# Shaping a nanobody against an AbrB family regulator

A tryptophan on a β-strand offered a broad aromatic face at this site, alongside a second tryptophan and a lysine-rich stretch near the N-terminus. The target was an AbrB family transcriptional regulator from Pseudomonas sp. TTU2014-080ASC, possibly a single domain of it, and the binder was a 118-residue nanobody. All structures and binding effects were computed, not measured.

Target: MATPKWKPKLNRDGVVVPQCWVTDSGYTVARVFLPEPVLMITRPGGAEAFAYTPDAGEACALIVADLEACVAKDGVE

Starting nanobody: EVQLQESGGGLVQAGGSLRLSCAASGSTISDYSMGWYRQAPGKQREVVAVIDDDDDPYYVDSVKGRFTISRDNAKNTVYLQMNSLKPEDTAVYYCNVDSPSNVGGEEWGKGTLVTVSS

A model of the two together, with the target as the first chain:
């Protein structure tokens, strides 16, 4: 389950949130303008972005790397 | 280079039906999530329906039970069946790829106008 499948992000009302996607692992990817278009990546349940990238391939790589780091730390909880 | 061609829009009375088509050429769309979007005068563009690469459909509440998104991979075409049309469905309807790598304001198709009269 390493490579994400893109699904549209839904809000609490079941409405698709435009230019936002979720992965199977629960990460959110949103396209924002700063001022250039970039992808903003948020961890599952997170309120703040942990990474920004203009490239979807890099977004996938960042999510995979973060998952590995989270699994390594999960035993502390 | 992929080219998307929307068709099927027009003027229709409330309660009527229309079927929109999004024919792709130059590339196969079966590997992508595809979406229908609309923009009414004075409103922001909003998603209407999405069909993902597993053929799972997603809808907004305002069209659930009235609109159906589908895909015919053999024809490289996405459809939006619109039933029980209401005047608030009046908008320009757009087809586009729905993924992080391809979505941008400048990559939208030409759109097709749907006008629903009361």
């Amino acid at each position: 389950m390493a490579t994400p499948k893109w699904k549209p992000k839904l809000n609490r009302d079941g409405v698709v949130v435009p230019q936002c996607w979720v992965t199977d692992s629960g990460y959110t990817v949103a396209r924002v303008f700063l001022p250039e278009p970039v992808l903003m990546i948020t961890r599952p349940g997170g309120a703040e972005a942990f990474a920004y990238t203009p490239d979807a391939g890099e977004a996938c790589a960042l999510i995979v790397a973060d998952l590995e780091a989270c699994v390594a730390k999960d035993g502390v909880e | 280079e992929v080219q998307l061609q929307e068709s099927g829009g027009g003027l229709v009375q409330a309660g009527g039906s229309l079927r929109l088509s999004c024919a792709a050429s130059g590339s196969t769309i079966s590997d992508y999530s595809m979406g229908w979007y609309r923009q009414a005068p004075g409103k922001q563009r909003e998603v209407v329906a999405v069909i993902d690469d597993d053929d799972d459909p997603y809808y907004v509440d305002s069209v659930k039970g009235r609109f159906t998104i589908s895909r015919d991979n053999a024809k490289n075409t996405v459809y939006l069946q619109m039933n029980s049309l209401k005047p608030e469905d009046t908008a320009v309807y757009y087809c586009n790829v729905d993924s992080p790598s391809n979505v941008g304001g400048e990559e939208w198709g030409k759109g097709t106008l749907v006008t629903v009269s009361s």

Residues are numbered sequentially along each chain, without an antibody numbering scheme. In the starting model, the binder's CDR2 loop lay against target K7 and P8, while CDR3 reached the tryptophans, W6 and W21. Each round made substitutions in the reference, the best design up to that point.

## Round 1: Y59F

Y59F left predicted binding essentially unchanged, and the reference stood. Binder Y59, in CDR2, had no persistent contact with the target. Without the hydroxyl, the ring only grazed target V15 and V16, while binder V103 lost its packing against target W21. The hydroxyl appeared to matter little.

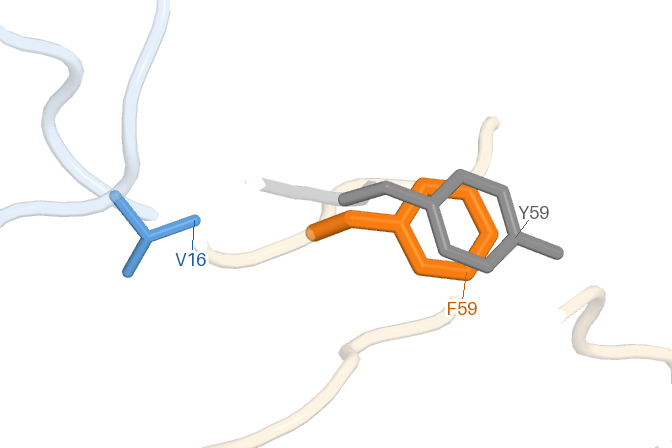
Y59F near target V16, with the old side chain in gray, the new one in orange and the target in blue. Each close-up shows one of several predicted models, with close polar atoms joined by dashes; the description keeps to bonds found in a majority of the models.

## Round 2: P100I

P100I was predicted to weaken binding and was dropped. Binder P100, in CDR3, had nestled among target W6, W21, V29 and L39, whereas the isoleucine variant could not be placed reliably. Both side chains are nonpolar, so proline's compact ring or its restraint on the backbone probably mattered.

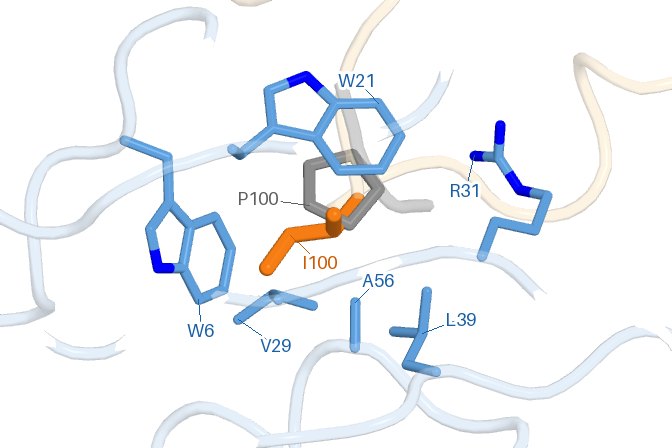
P100I among target W6, W21, V29, R31, L39 and A56.

## Round 3: S33R and S101N

Together, S33R and S101N were disfavored by the calculation. Binder S33 in CDR1 had brushed target W6, and S101 in CDR3 had brushed target A56. With larger residues at both positions, the binding mode became uncertain. Crowding was possible, but neither substitution could be blamed individually, and both were discarded.

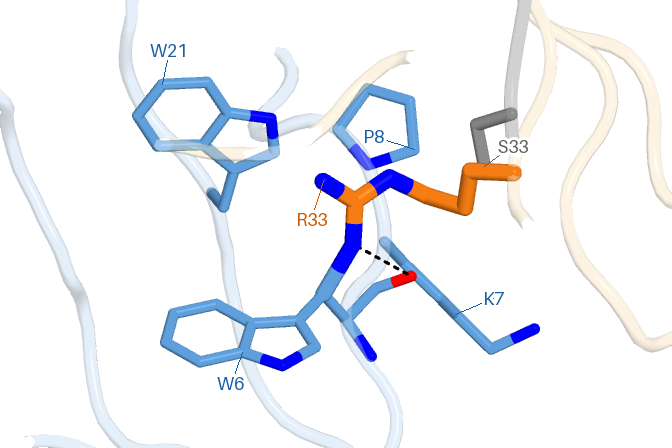
S33R beside target W6, K7, P8 and W21.

## Round 4: V50L

With V50L, the modelled interface was about as good as before. Binder V50, in CDR2, had rested on target P8, and the longer leucine reached V16 as well. In CDR3, D98 gained packing against target W21, but P100 lost target V29 and V103 lost W21. Gains and losses seemed to cancel, and valine stayed.

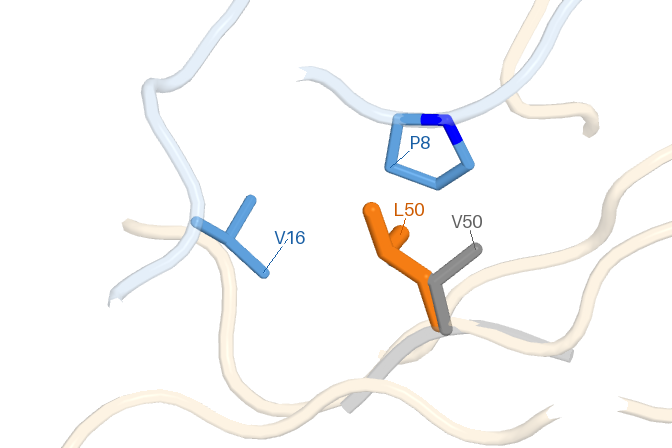
V50L next to target P8 and V16.

## Round 5: P100K

The P100K variant was predicted to bind worse and was set aside. Proline's contacts with target W6, W21, V29 and L39 gave way to an unresolved docking arrangement. Like isoleucine, lysine lacks the restraining ring, and it would also bring a charge into nonpolar surroundings.

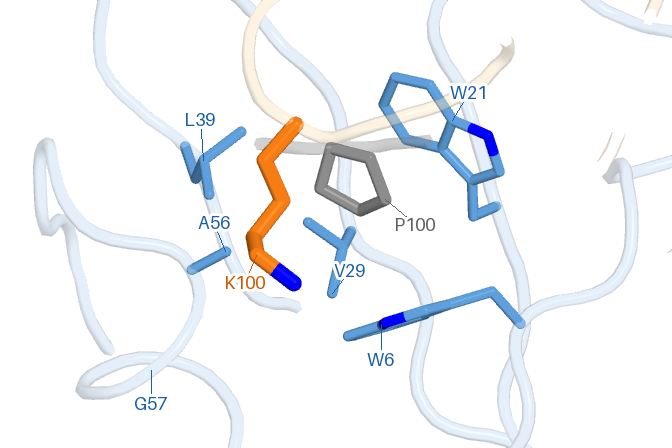
P100K, laid onto the earlier design's pose, with target W6, W21, V29 and L39.

## Round 6: D52F and S99P

The modelled interface deteriorated with D52F and S99P, and neither was kept. Binder D52, in CDR2, had formed a salt bridge with target K7, while S99, in CDR3, had only skimmed target W21. No dependable pose emerged. Phenylalanine cannot pair with a lysine's charge, and a second proline could distort CDR3, so either might have been responsible.

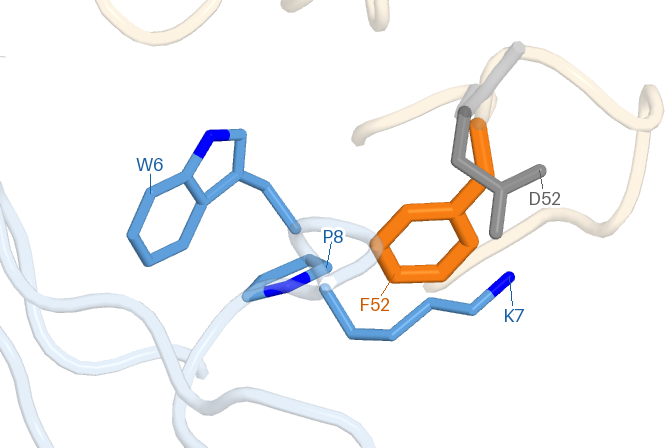
D52F, laid onto the earlier design's pose, with target W6, K7 and P8.

## Round 7: Y58W and S101N

Combining Y58W with S101N was predicted to weaken binding, so the reference remained. Binder Y58, in CDR2, had packed against target P8, and S101 had lain at the edge of target A56. The variant's position on the target was unclear. Tryptophan may have been too bulky, but S101N had also been part of the disfavored pair in round 3.

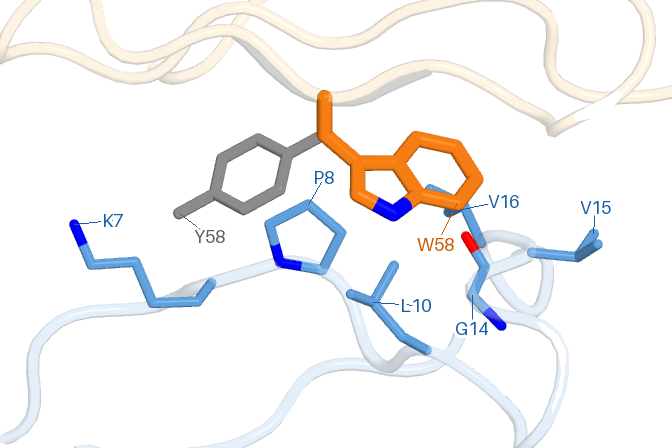
Y58W, laid onto the earlier design's pose, with target P8, L10, G14 and V16.

## Round 8: P100V

P100V was disfavored by the calculation and was not retained. The model gave no trustworthy replacement for proline's packing against target W6, W21, V29 and L39. Valine is nonpolar and close to proline in size, which suggested that ring shape or backbone geometry counted for more than size alone.

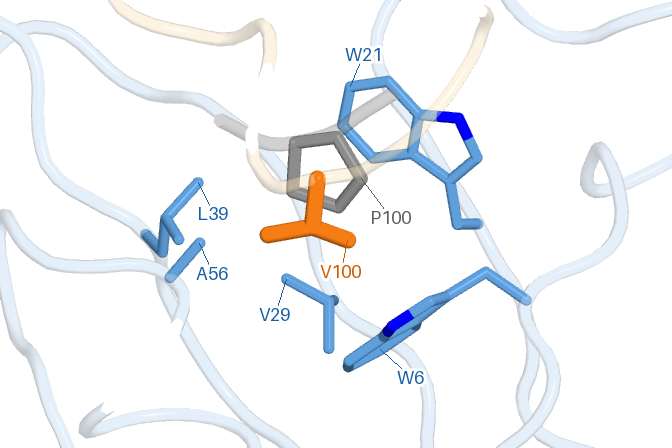
P100V surrounded by target W6, W21, V29, L39 and A56.

## Round 9: Y59S

Y59S was predicted to strengthen binding, and this variant became the reference. Where tyrosine had made no lasting contact, binder S59 formed a backbone-to-backbone hydrogen bond with target V16. Since the bond did not use the serine hydroxyl, the smaller side chain may simply have let the main chains approach. That would also explain why phenylalanine, still bulky, had made little difference.

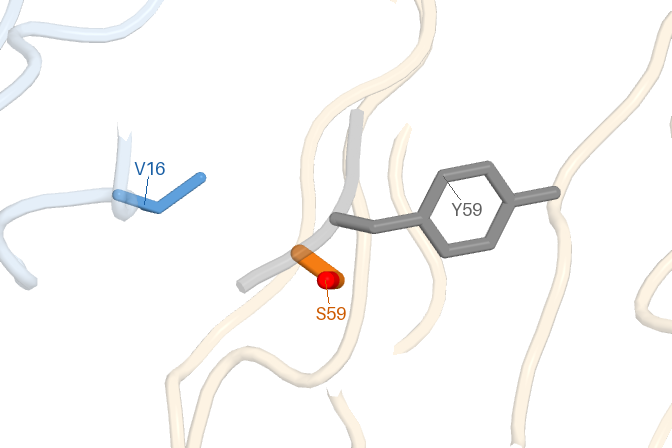
Y59S beside target V16.

## Round 10: S99W and P100I

With S99W and P100I, the modelled interface deteriorated sharply, and the pair was rejected. In the reference, binder S99 packed against target W6, next to P100 in its nonpolar cluster. The variant had no well-defined placement. P100I had already been disfavored alone, and an adjacent tryptophan may have added strain.

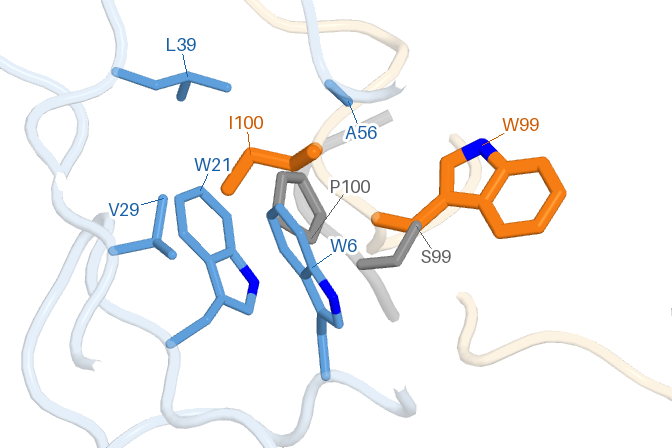
P100I and S99W with target W6, W21, V29, L39 and A56.

## Round 11: S59Y and P100F

The variant carrying S59Y and P100F was predicted to bind worse and went no further. Binder S59 had supplied the backbone bond to target V16, and P100 the packing around target W6 and W21. Neither contact could be confirmed in the uncertain model. Restoring tyrosine reversed a predicted gain, so this round could not isolate the effect of phenylalanine.

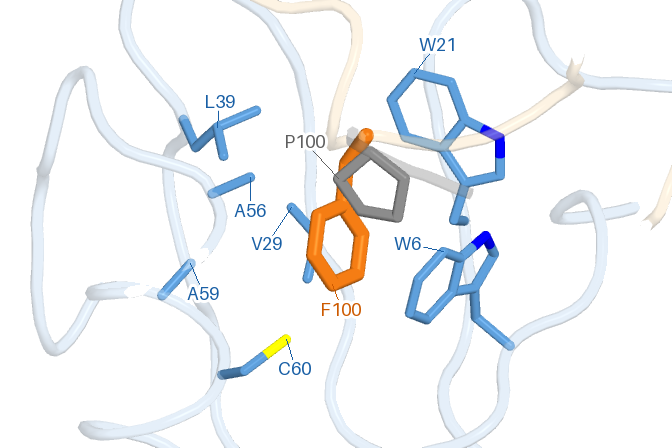
P100F amid target W6, W21, V29 and L39.

## Round 12: Y58N

The modelled interface improved with Y58N, which joined S59 in a new reference. Binder Y58 had by then packed against target P8 and L10. Asparagine gave up P8, kept L10 and formed a hydrogen bond to the backbone of target G14. Binder K64, in the framework, also gained a hydrogen bond to the backbone of target D13. A short polar side chain apparently suited this loop's exposed main chain better than an aromatic ring did.

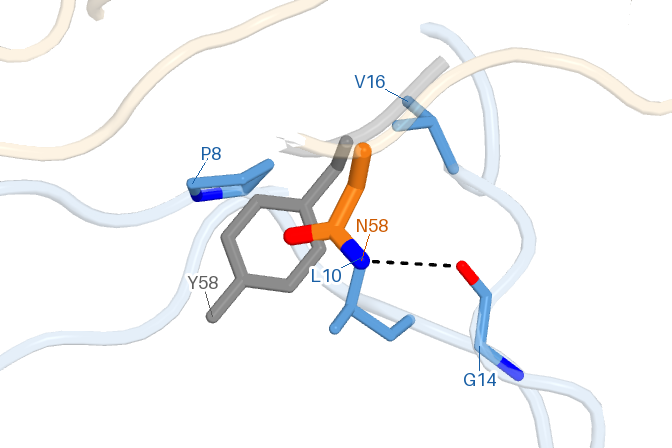
Y58N near target P8, L10, G14 and V16.

## Round 13: D98Y

D98Y was predicted to weaken binding greatly, and aspartate was retained. Binder D98, in CDR3, had formed a hydrogen bond with target W21, whereas the tyrosine variant found no convincing pose. A carboxylate is a good acceptor for the NH of a tryptophan ring. The much longer tyrosine probably could not reproduce that geometry and may have crowded the site.

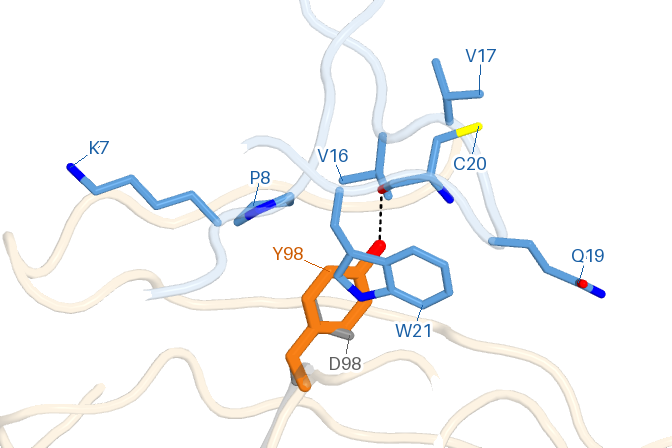
D98Y with target K7, P8, V16, Q19 and W21.

## Round 14: S99W

On its own, S99W was disfavored by the calculation and was discarded. Both the old serine and the new tryptophan packed against target W6, so the contacts did not explain the decline. The added aromatic surface found no new partner.

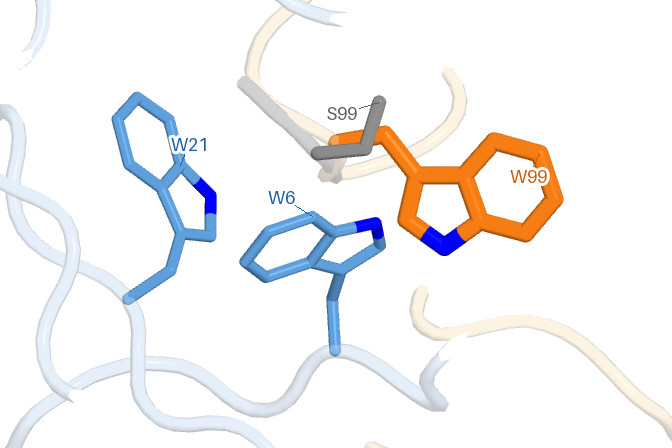
S99W beside target W6 and W21.

## Round 15: D55G and N102R

The variant with D55G and N102R was predicted to bind far better and became the reference. Neither binder position, 55 in CDR2 or 102 in CDR3, made sustained contact with the target before or after, leaving the gain unexplained by direct interactions. Glycine might have eased a turn, or the more positive overall charge might have helped. The credit belonged to the pair, since neither was tested alone.

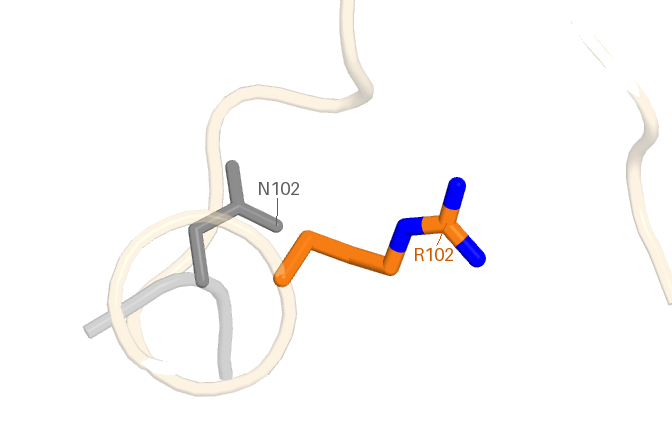
N102R, with no target residue close enough to be drawn.

## Round 16: D53L

D53L made no appreciable difference to predicted binding, so the reference held. Binder D53, in CDR2, had formed salt bridges with target K5 and K7, and leucine packed against the same lysines instead. Binder D52 also exchanged its salt bridge with K7 for packing. Lysine has a long hydrocarbon stem beneath its charge, and contact with those stems may have offset the lost ion pairs.

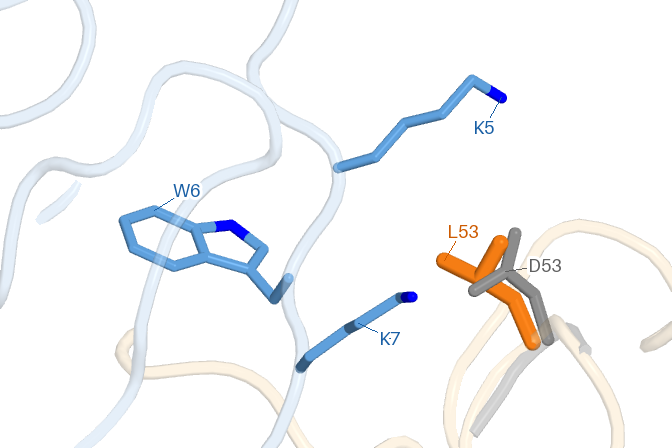
D53L against target K5, W6 and K7.

## Round 17: D52G and P100V

The calculation strongly disfavored D52G with P100V, and both were dropped. In the reference, binder D52 paired with target K7, while P100 added a backbone hydrogen bond with target R31 to its nonpolar packing. The variant could not be docked with confidence. Glycine removed a charged partner for K7, but P100V had already been disfavored alone, leaving the share of D52G unknown.

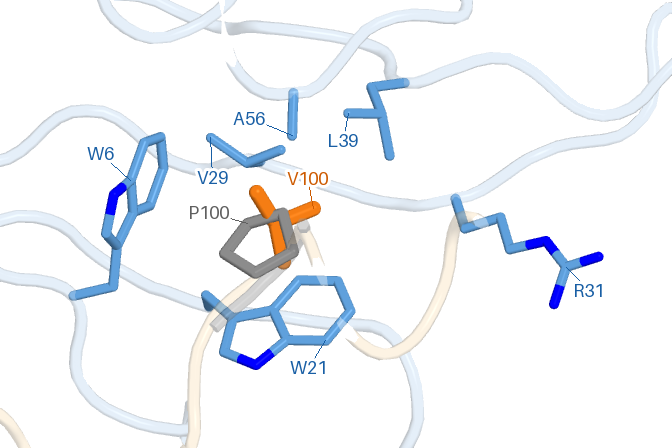
P100V with target W6, W21, V29, R31 and L39.

## Round 18: P100F

P100F alone was predicted to bind far worse and was rejected. Proline had packed against target W6, W21, V29 and L39 and formed the backbone bond to R31, but with phenylalanine the complex was poorly defined. An aromatic ring might seem a natural partner for tryptophans, yet this position apparently needed proline's particular shape or rigidity.

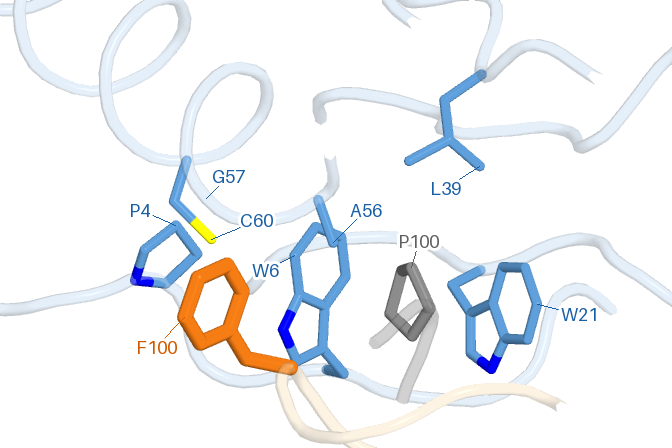
P100F, laid onto the earlier design's pose, with target W6, W21, L39 and A56.

## What the predictions favor at this site

The best design came from round 15 and carried D55G, Y58N, Y59S and N102R. Its interface was modelled with confidence, and it was predicted to bind far better than the starting nanobody.

Final nanobody: EVQLQESGGGLVQAGGSLRLSCAASGSTISDYSMGWYRQAPGKQREVVAVIDDDGDPNSVDSVKGRFTISRDNAKNTVYLQMNSLKPEDTAVYYCNVDSPSRVGGEEWGKGTLVTVSS

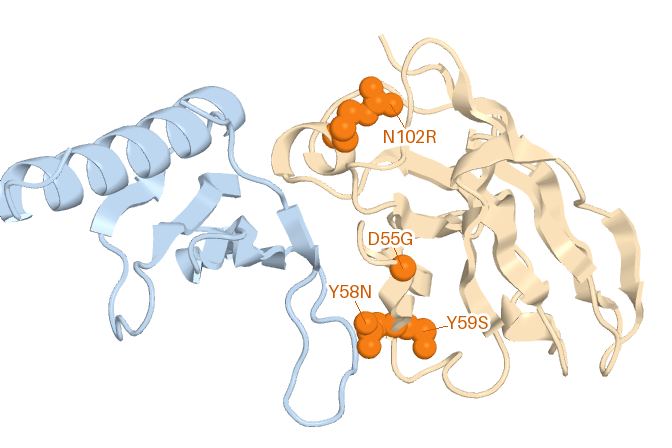
The final complex, with the target in pale blue, the binder in pale orange and the side chains that differ from the start as orange spheres.

Against target W6, W21, V29 and L39, the predictions favored proline at binder position 100. Around it, D98 provided a hydrogen bond to W21, V103 packed against the same tryptophan, and S99 rested on W6. In CDR1, S33 bonded to the W6 backbone.

Target K5 and K7 were met by the binder's acidic run of D52, D53 and D54. Leucine was tolerated at 53, so not every salt bridge appeared essential. Replacements at 52 were disfavored only in pairs, and 54 was untested.

Along target D13 to V16, the calculation favored small polar residues and backbone hydrogen bonds, supplied by binder N58 and S59 with support from K64. Binder V47 and V50 covered the neighboring nonpolar surface at target P8, V16 and P18, with no net predicted gain from leucine at 50. G55 and R102 were favored together, despite lacking steady contacts.

The predictions argued against replacing P100, whether with an aliphatic, aromatic or charged residue, and against aromatic bulk at binder positions 58, 59, 98 and 99. Overall, they favored compact side chains that fitted closely around the target's tryptophans and reached its exposed backbone.